Side-chain recognition between an antibody Fv and the coactivator PC4

Target, transcriptional coactivator p15 (PC4) from Rhodobacterales: MALITQIPKNSREEYRVTRDEFQGHDLINIRVYFASEDGEMRPDGQGASFRVSLLPDFMDALSKAEAA

Starting Fv, heavy and light variable domains: VH: QVQLKESGPGLVAPSQSLSITCTVSGFSLTDYNVNWIRQPPGKGLEWLGMIWDDGDAYYNSALKSRLSITKDNSKSQVFLKMNSLQTDDTARYYCARGDDEVGTFGAFAYWGQGTLVTVSA VL: DIQMTQTTSSLSASLGDRVTISCRASHDVSYNLNWYQQKPDGTLKLLIYYASLLASGVPSRFSGSGSGTDYSLTISNLEQEDVATYFCQQFKTDILTFGGGTKLEIK

Folding the sequences together gives this model.
Amino acid sequence: MALITQIPKNSREEYRVTRDEFQGHDLINIRVYFASEDGEMRPDGQGASFRVSLLPDFMDALSKAEAA
Amino acid sequence: QVQLKESGPGLVAPSQSLSITCTVSGFSLTDYNVNWIRQPPGKGLEWLGMIWDDGDAYYNSALKSRLSITKDNSKSQVFLKMNSLQTDDTARYYCARGDDEVGTFGAFAYWGQGTLVTVSA
Amino acid sequence: DIQMTQTTSSLSASLGDRVTISCRASHDVSYNLNWYQQKPDGTLKLLIYYASLLASGVPSRFSGSGSGTDYSLTISNLEQEDVATYFCQQFKTDILTFGGGTKLEIK
Repeated sequence: MALITQIPKNSREEYRVTRDEFQGHDLINIRVYFASEDGEMRPDGQGASFRVSLLPDFMDALSKAEAA
Repeated sequence: QVQLKESGPGLVAPSQSLSITCTVSGFSLTDYNVNWIRQPPGKGLEWLGMIWDDGDAYYNSALKSRLSITKDNSKSQVFLKMNSLQTDDTARYYCARGDDEVGTFGAFAYWGQGTLVTVSA
Repeated sequence: DIQMTQTTSSLSASLGDRVTISCRASHDVSYNLNWYQQKPDGTLKLLIYYASLLASGVPSRFSGSGSGTDYSLTISNLEQEDVATYFCQQFKTDILTFGGGTKLEIK
């Protein structure tokens, strides 16, 4: 699992974009992490995982959403 | 409503092959991975392998030489085959659906009730 | 492969108690850890995913915690329906593995 980037969501949360290989499948994960009371960042249930082969489709969809 | 149901032979002789069918409903096998897990009587759970939505199968390395997982998307069926059965292959066999939407590819939110397979002479 | 160890194979507690079930991984699993409940009839249910996130429909008296190699399931206000065996399971590596289970009984 490789952390690619973090994108701030608010003062307590961030999106983490990771790239991982699982059982021969190359995956992108985007998941919210939050600061717990002990100061450690922990995963939230808000997230998605998809095959890297779908990344062009996701990029296209996001471009369309921006233009709307 | 998501359901999985295993159907197997019940009793099998040593050295023979095991075939179990998992019939699913409430979802498409082209959208979700299906896992096989077994539990010997009075013991813990052992993951056997999974078949991905694209049909690629991945196996527990300890059992890979004896296992085959296949599916028929149009019949909503996943098949487990295990060769060269021994008495310690006696177990309850489960199929379970993975869920990739919340980043829980290896989480099994939906389970069948399991089917008991006894390997005995 | 990552070995998952639940050193307590069985425990007994009273209704209303707070119990903690431990799970240790041989290697860091980085929150890639789930908890399952198996009822006496063999029925399996996902309780906790990603170490601490509550699965749909699971009572809030169940909680998960931990990081790295050490994880715990806590059951607060123990109820009769909690009689079950509890398994941890990691998905950090390609070969998914379970702990040996902790059987919980109500005395």

Residues are numbered sequentially along each chain, not by an antibody convention. Binder residues are labelled heavy or light, and all others belong to the target. Every structure and outcome here is computed, with nothing measured in an assay.

The site spans several strands of the target and the loops between them. On one side, strand residues F22, H25 and L27 and the loop residue Q23 meet CDR-H2, CDR-H3 and CDR-L3, while R51 pairs with acidic side chains of CDR-H2. On the other, R31, R42, P43 and the loop residue D44 lie against CDR-L1 and CDR-L2, with R31 also reaching the CDR-H3 backbone. Each variant is compared with the template, meaning the best design so far, which at the outset is the starting Fv.

1. Light L96I changes a CDR-L3 leucine that packs against F22. Predicted affinity is essentially unchanged, and the template keeps leucine. The isoleucine only grazes F22 and Q23. Elsewhere, heavy W52 gains contact with R51 and light L53 with G45, while light Y50 loses P43. The exact branching of this aliphatic side chain appears to matter little, or the small shifts around it offset one another.

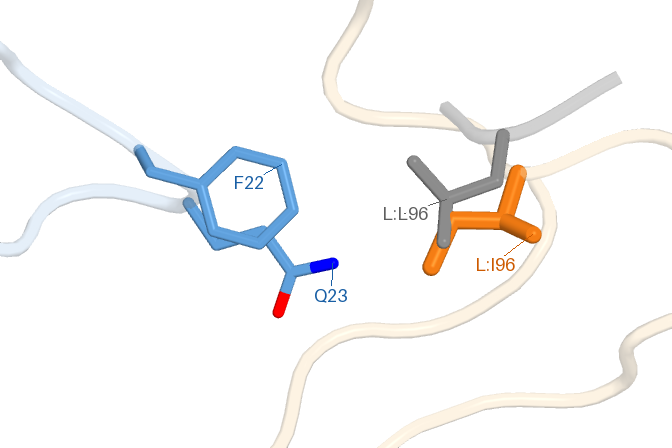
Light L96I is shown beside F22 and Q23, with the old side chain in gray, the new one in orange and target residues in blue. Each close-up shows one of several predicted models, with close polar atoms joined by dashes; the text goes by what most predictions agree on, which may be fewer bonds.

2. Heavy E101R reverses the charge of a CDR-H3 residue that has no steady contact with the target. The substitution is expected neither to help nor to hurt, and it is set aside. Arginine finds no lasting partner either, which probably explains why the sign of the charge makes so little difference.

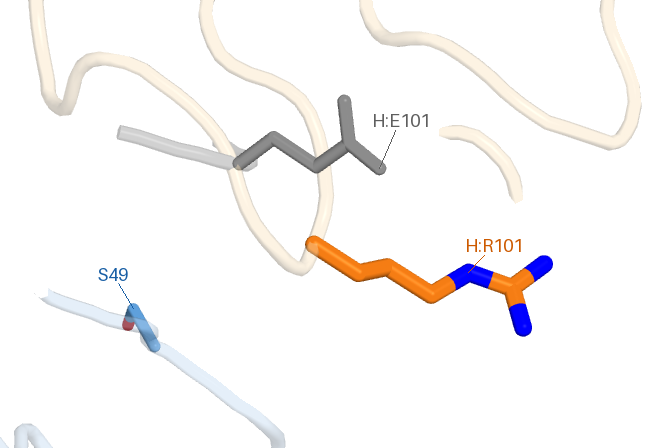
Heavy E101R is shown near S49, with the old binder laid onto the new pose.

3. Heavy G103I puts a branched side chain on a CDR-H3 glycine that lightly brushes R31 and S49. The variant is level with the template in predicted affinity, so glycine stays. Isoleucine makes only a glancing contact with R31. The loop seems to have room for the extra bulk, but no pocket in which to bury it.

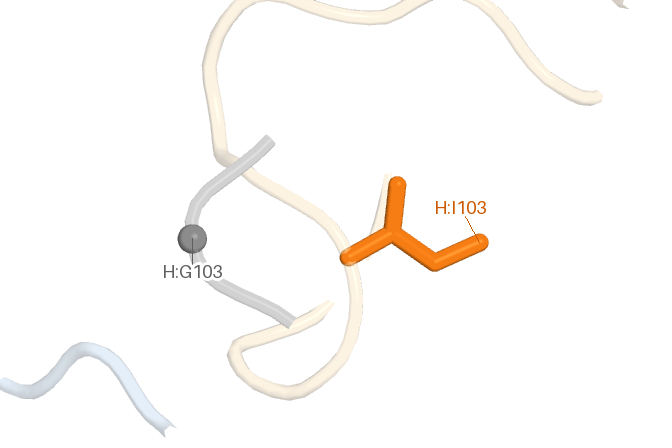
Heavy G103I is shown with the old binder laid onto the new pose and no target residue close enough to draw.

4. Light T93S removes a methyl group from a CDR-L3 threonine at the very edge of contact with F22. No appreciable change in binding is predicted, and threonine is retained. Serine is just as marginal to F22, suggesting that the methyl group contributes little to the interface.

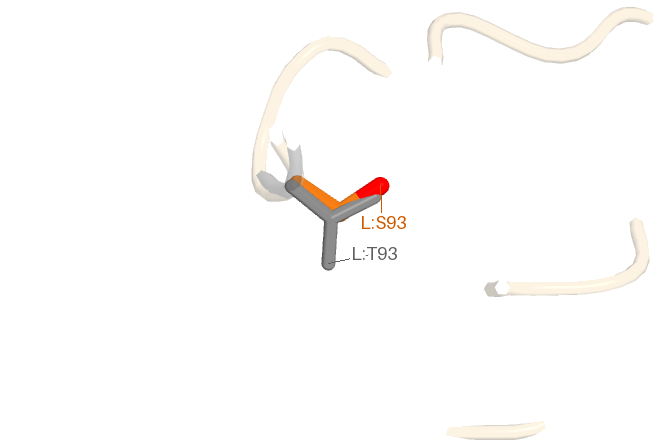
Light T93S is shown, with no target residue near enough to appear.

5. Heavy E101W replaces the same unpartnered CDR-H3 glutamate with a large aromatic residue. Predicted affinity stays about where it was, and the variant is not carried forward. Tryptophan does reach the target, packing against G47 and A48, and the backbone of heavy G103 gains a hydrogen bond to R31. These small target residues may offer too shallow a surface to reward an indole ring. With glutamate, arginine and tryptophan all comparable, this position looks permissive.

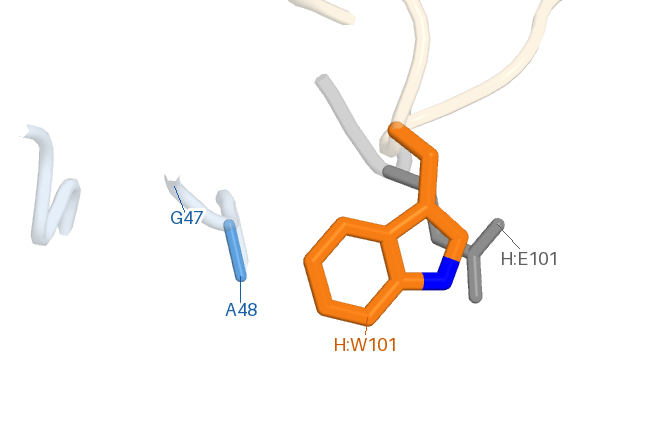
Heavy E101W is shown with G47 and A48.

6. Heavy Y58P substitutes proline for a CDR-H2 tyrosine that packs against Q23. This is expected to hurt, and the template keeps its tyrosine. The variant yields no reliable model of the complex, so its contacts cannot be described. Loss of the ring against Q23 is a plausible cause. Proline also lacks an amide hydrogen and restricts the backbone, which could add a structural cost.

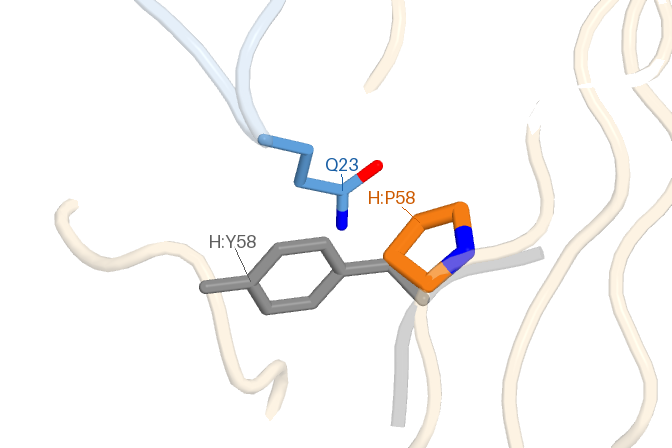
Heavy Y58P is shown beside Q23.

7. Light Y31M changes a CDR-L1 tyrosine that hydrogen-bonds to E40 and packs against R42 and P43. Predicted affinity is higher, and this variant becomes the template. Methionine keeps the packing on R42 but gives up the hydrogen bond, while the heavy G103 backbone gains one to R31. A flexible side chain may fit along the aliphatic part of the arginine more easily than a rigid ring. The contacts alone do not settle the matter, since the same G103 bond appears in variant 5 without benefit.

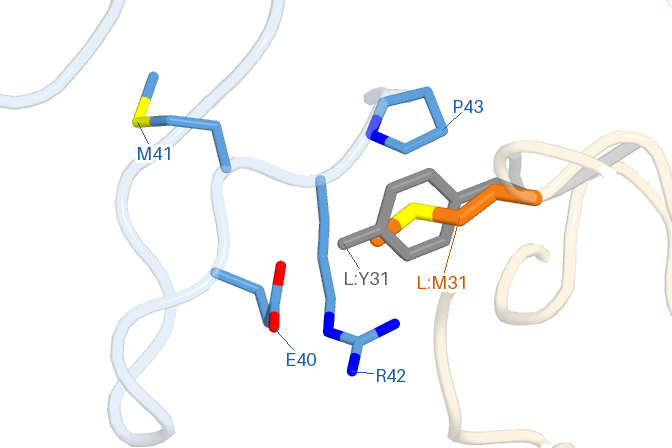
Light Y31M is shown with E40, M41, R42 and P43.

8. Heavy D53E lengthens a CDR-H2 aspartate that forms a salt bridge with R51. The computed effect on binding is negligible, and aspartate remains. Glutamate preserves the bridge. Nearby, the hydrogen bond from heavy W52 moves from the side chain of Q23 to its backbone, and heavy Y58 gains contact with G24. R51 can apparently accommodate a carboxylate at either reach from this position.

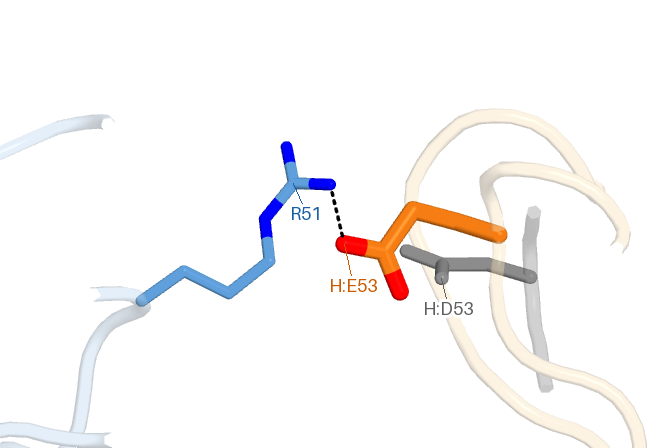
Heavy D53E is shown with R51.

9. Light N32K introduces a positive charge at a CDR-L1 asparagine that makes only slight contact with M1. Predicted affinity is neither higher nor lower to any clear degree, so the template stands. Lysine nevertheless forms a salt bridge with D20. An ion pair must repay the cost of stripping water from both charges and ordering a long side chain, and this one may only break even.

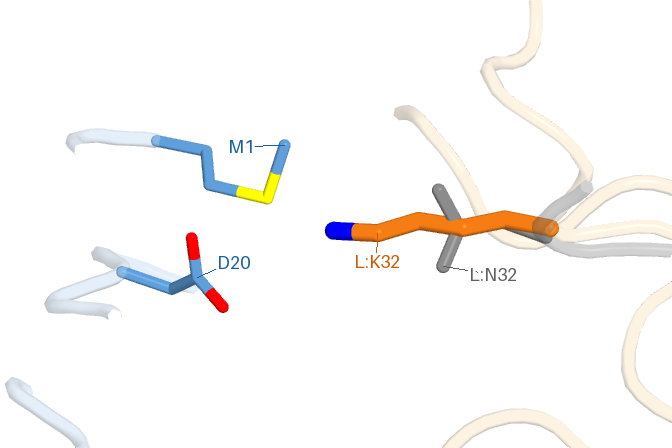
Light N32K is shown with M1 and D20.

10. Heavy V102T, heavy F105Y and light S30D are made together. In the template, heavy V102 of CDR-H3 only skims R31, heavy F105 packs against F22 and L27, and light S30 of CDR-L1 has no steady contact. The combination is expected to help, and all three substitutions enter the template. Tyrosine retains the packing on F22 and L27. The backbone of heavy T102 now hydrogen-bonds to R31, while that of heavy G103 no longer does. Light D30 has no steady partner in this model, although it adds negative charge to the loop facing R42. The contacts give no clear explanation, and no substitution can be credited individually.

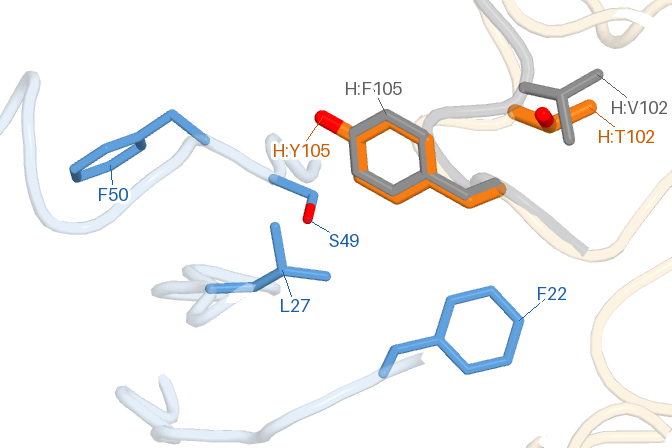
Heavy F105Y and heavy V102T are shown with F22, L27, S49 and F50.

11. Light T93F places an aromatic ring at the CDR-L3 position on the fringe of F22. Binding is predicted to be much the same, and threonine again stays. Phenylalanine makes no more than a passing contact with F22. The heavy G103 bond to R31 returns, while heavy W52 loses contact with R51 and light L53 with P43. Since both a smaller and a larger residue are neutral, this side chain probably points away from any useful surface.

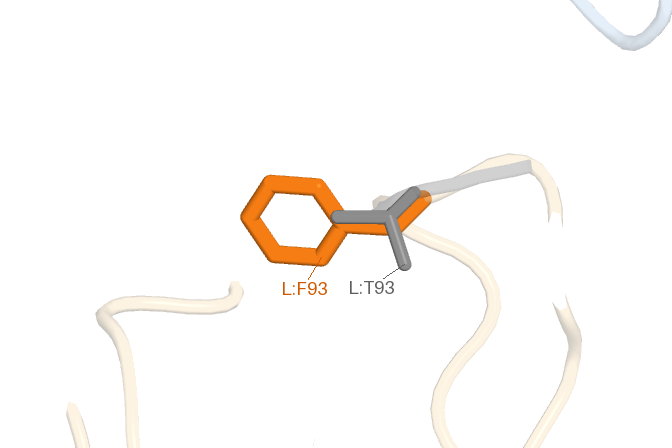
Light T93F is shown, with no target residue within drawing range.

12. Heavy Y105M, light Y50D and light D94I alter three different loops. Heavy Y105 packs against F22 and L27, and light Y50 of CDR-L2 against R31 and P43. Light D94 of CDR-L3 packs against Q23 and shares hydrogen bonds with it that involve the backbones of both residues. Predicted affinity is far lower, and none of the substitutions is kept. No dependable pose emerges for this variant. Removing aromatic rings from both sides of the site while making a partner of Q23 nonpolar likely takes away too much at once, but the share due to each change is unknown.

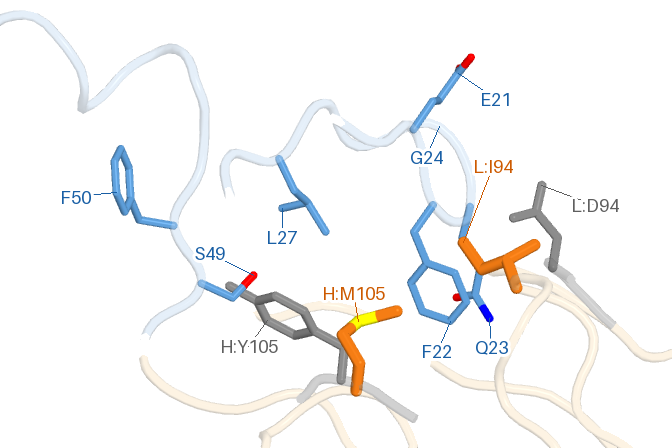
Heavy Y105M and light D94I are shown with E21, F22, Q23, G24, L27, S49 and F50, the variant being laid onto the template's pose.

13. Light L53Y replaces a CDR-L2 leucine that packs against P43 and D44. The substitution is expected to help, and the variant takes over as template. Tyrosine lies along D44, G45 and Q46 and hydrogen-bonds to D44 and Q46. This polar loop seems well suited to a residue that offers both a flat ring and a hydroxyl group. The surroundings adjust too. Light D28 and light D30 form salt bridges with R42, which gives up its hydrogen bond to the light G66 backbone, and light M31 loses a contact with E40. The bond to R31 passes from heavy T102 back to heavy G103. Some of the predicted gain may come from this rearrangement.

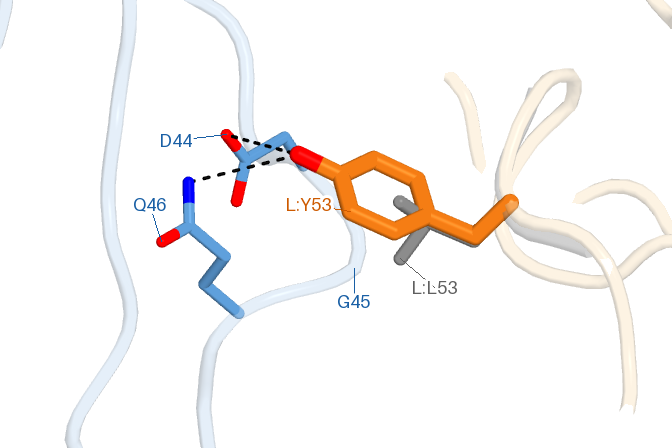
Light L53Y is shown with D44, G45 and Q46, with the old binder laid onto the new pose.

14. Heavy Y58N puts a small amide in place of the CDR-H2 tyrosine that lies against Q23. This is expected to hurt badly, so tyrosine is retained. Asparagine still packs against Q23 and even adds a hydrogen bond to its backbone, so the contacts alone do not account for the loss. Taken with the proline variant, the result suggests that the broad aromatic surface is what counts, whether for covering Q23 or for supporting neighboring binder residues.

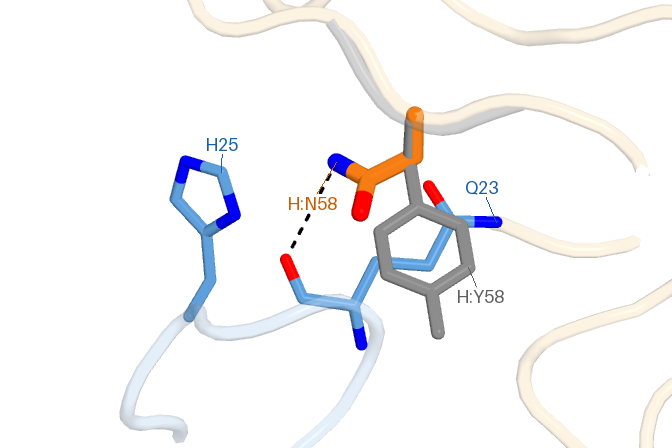
Heavy Y58N is shown with Q23 and H25.

15. Light D28E adds a methylene group to a CDR-L1 aspartate that now forms a salt bridge with R42. Predicted affinity is lower, and the template keeps aspartate. The bridge survives with glutamate, leaving no missing contact to blame. The longer side chain may pair with poorer geometry or lose more freedom on binding. The same exchange is neutral at heavy D53, so how conservative a substitution is depends on its setting.

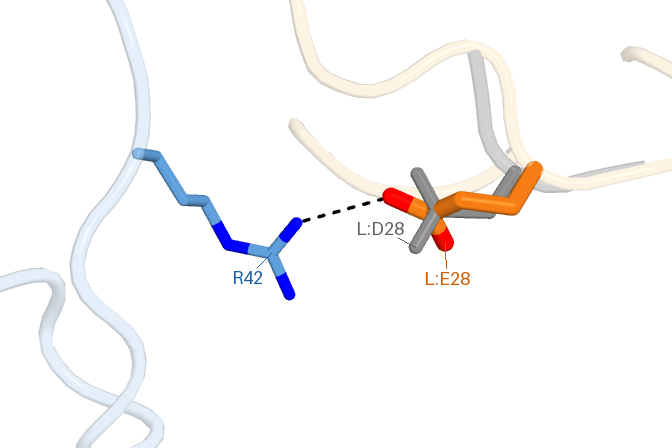
Light D28E is shown with R42.

The best design overall is variant 13, which carries heavy V102T and F105Y together with light S30D, Y31M and L53Y. Its predicted affinity is far higher than that of the starting Fv, and its interface is modelled with confidence.

Final Fv: VH: QVQLKESGPGLVAPSQSLSITCTVSGFSLTDYNVNWIRQPPGKGLEWLGMIWDDGDAYYNSALKSRLSITKDNSKSQVFLKMNSLQTDDTARYYCARGDDETGTYGAFAYWGQGTLVTVSA VL: DIQMTQTTSSLSASLGDRVTISCRASHDVDMNLNWYQQKPDGTLKLLIYYASYLASGVPSRFSGSGSGTDYSLTISNLEQEDVATYFCQQFKTDILTFGGGTKLEIK

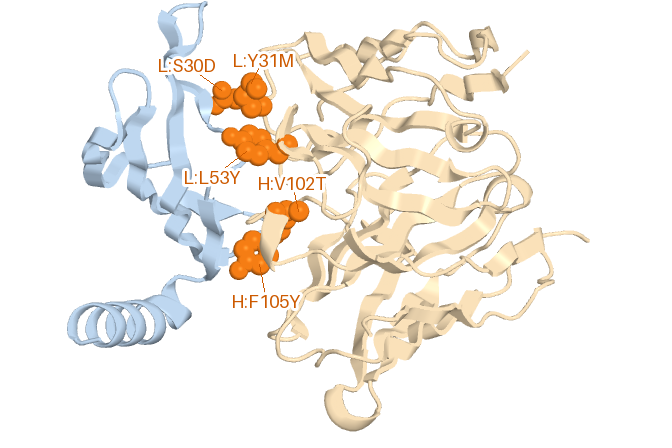
The whole final complex is shown with the target in pale blue, the binder in pale orange and the side chains that differ from the start as orange spheres.

Against this target, the predictions favor aromatic cover for the patch formed by F22, Q23, H25 and L27. Heavy W52 spans the patch, heavy Y105 packs on F22 and L27, and heavy Y58 lies against Q23, with the last best supported by single substitutions. An aliphatic residue at light 96 suffices beside F22. Q23 also takes hydrogen bonds from heavy W52 and light D94, and R51 is met by carboxylates at heavy 53 and 54, of which the first can be aspartate or glutamate.

Across the site, the predictions favor tyrosine at light 53 for the D44 to Q46 loop, and methionine over tyrosine at light 31, where it ends up against F34, R42 and P43. R42 pairs with aspartates at light 28 and 30, and the shorter acid is preferred at light 28. R31 is held by the ring and hydroxyl of light Y50 and by the CDR-H3 backbone.

The changes to avoid, on these predictions, are replacing the ring at heavy 58 with proline or a small amide, lengthening light D28, and giving up heavy Y105, light Y50 and light D94 together. The substitutions tried at heavy 101 and 103 and at light 32 and 93 bring no expected gain, even where they add a contact or a salt bridge.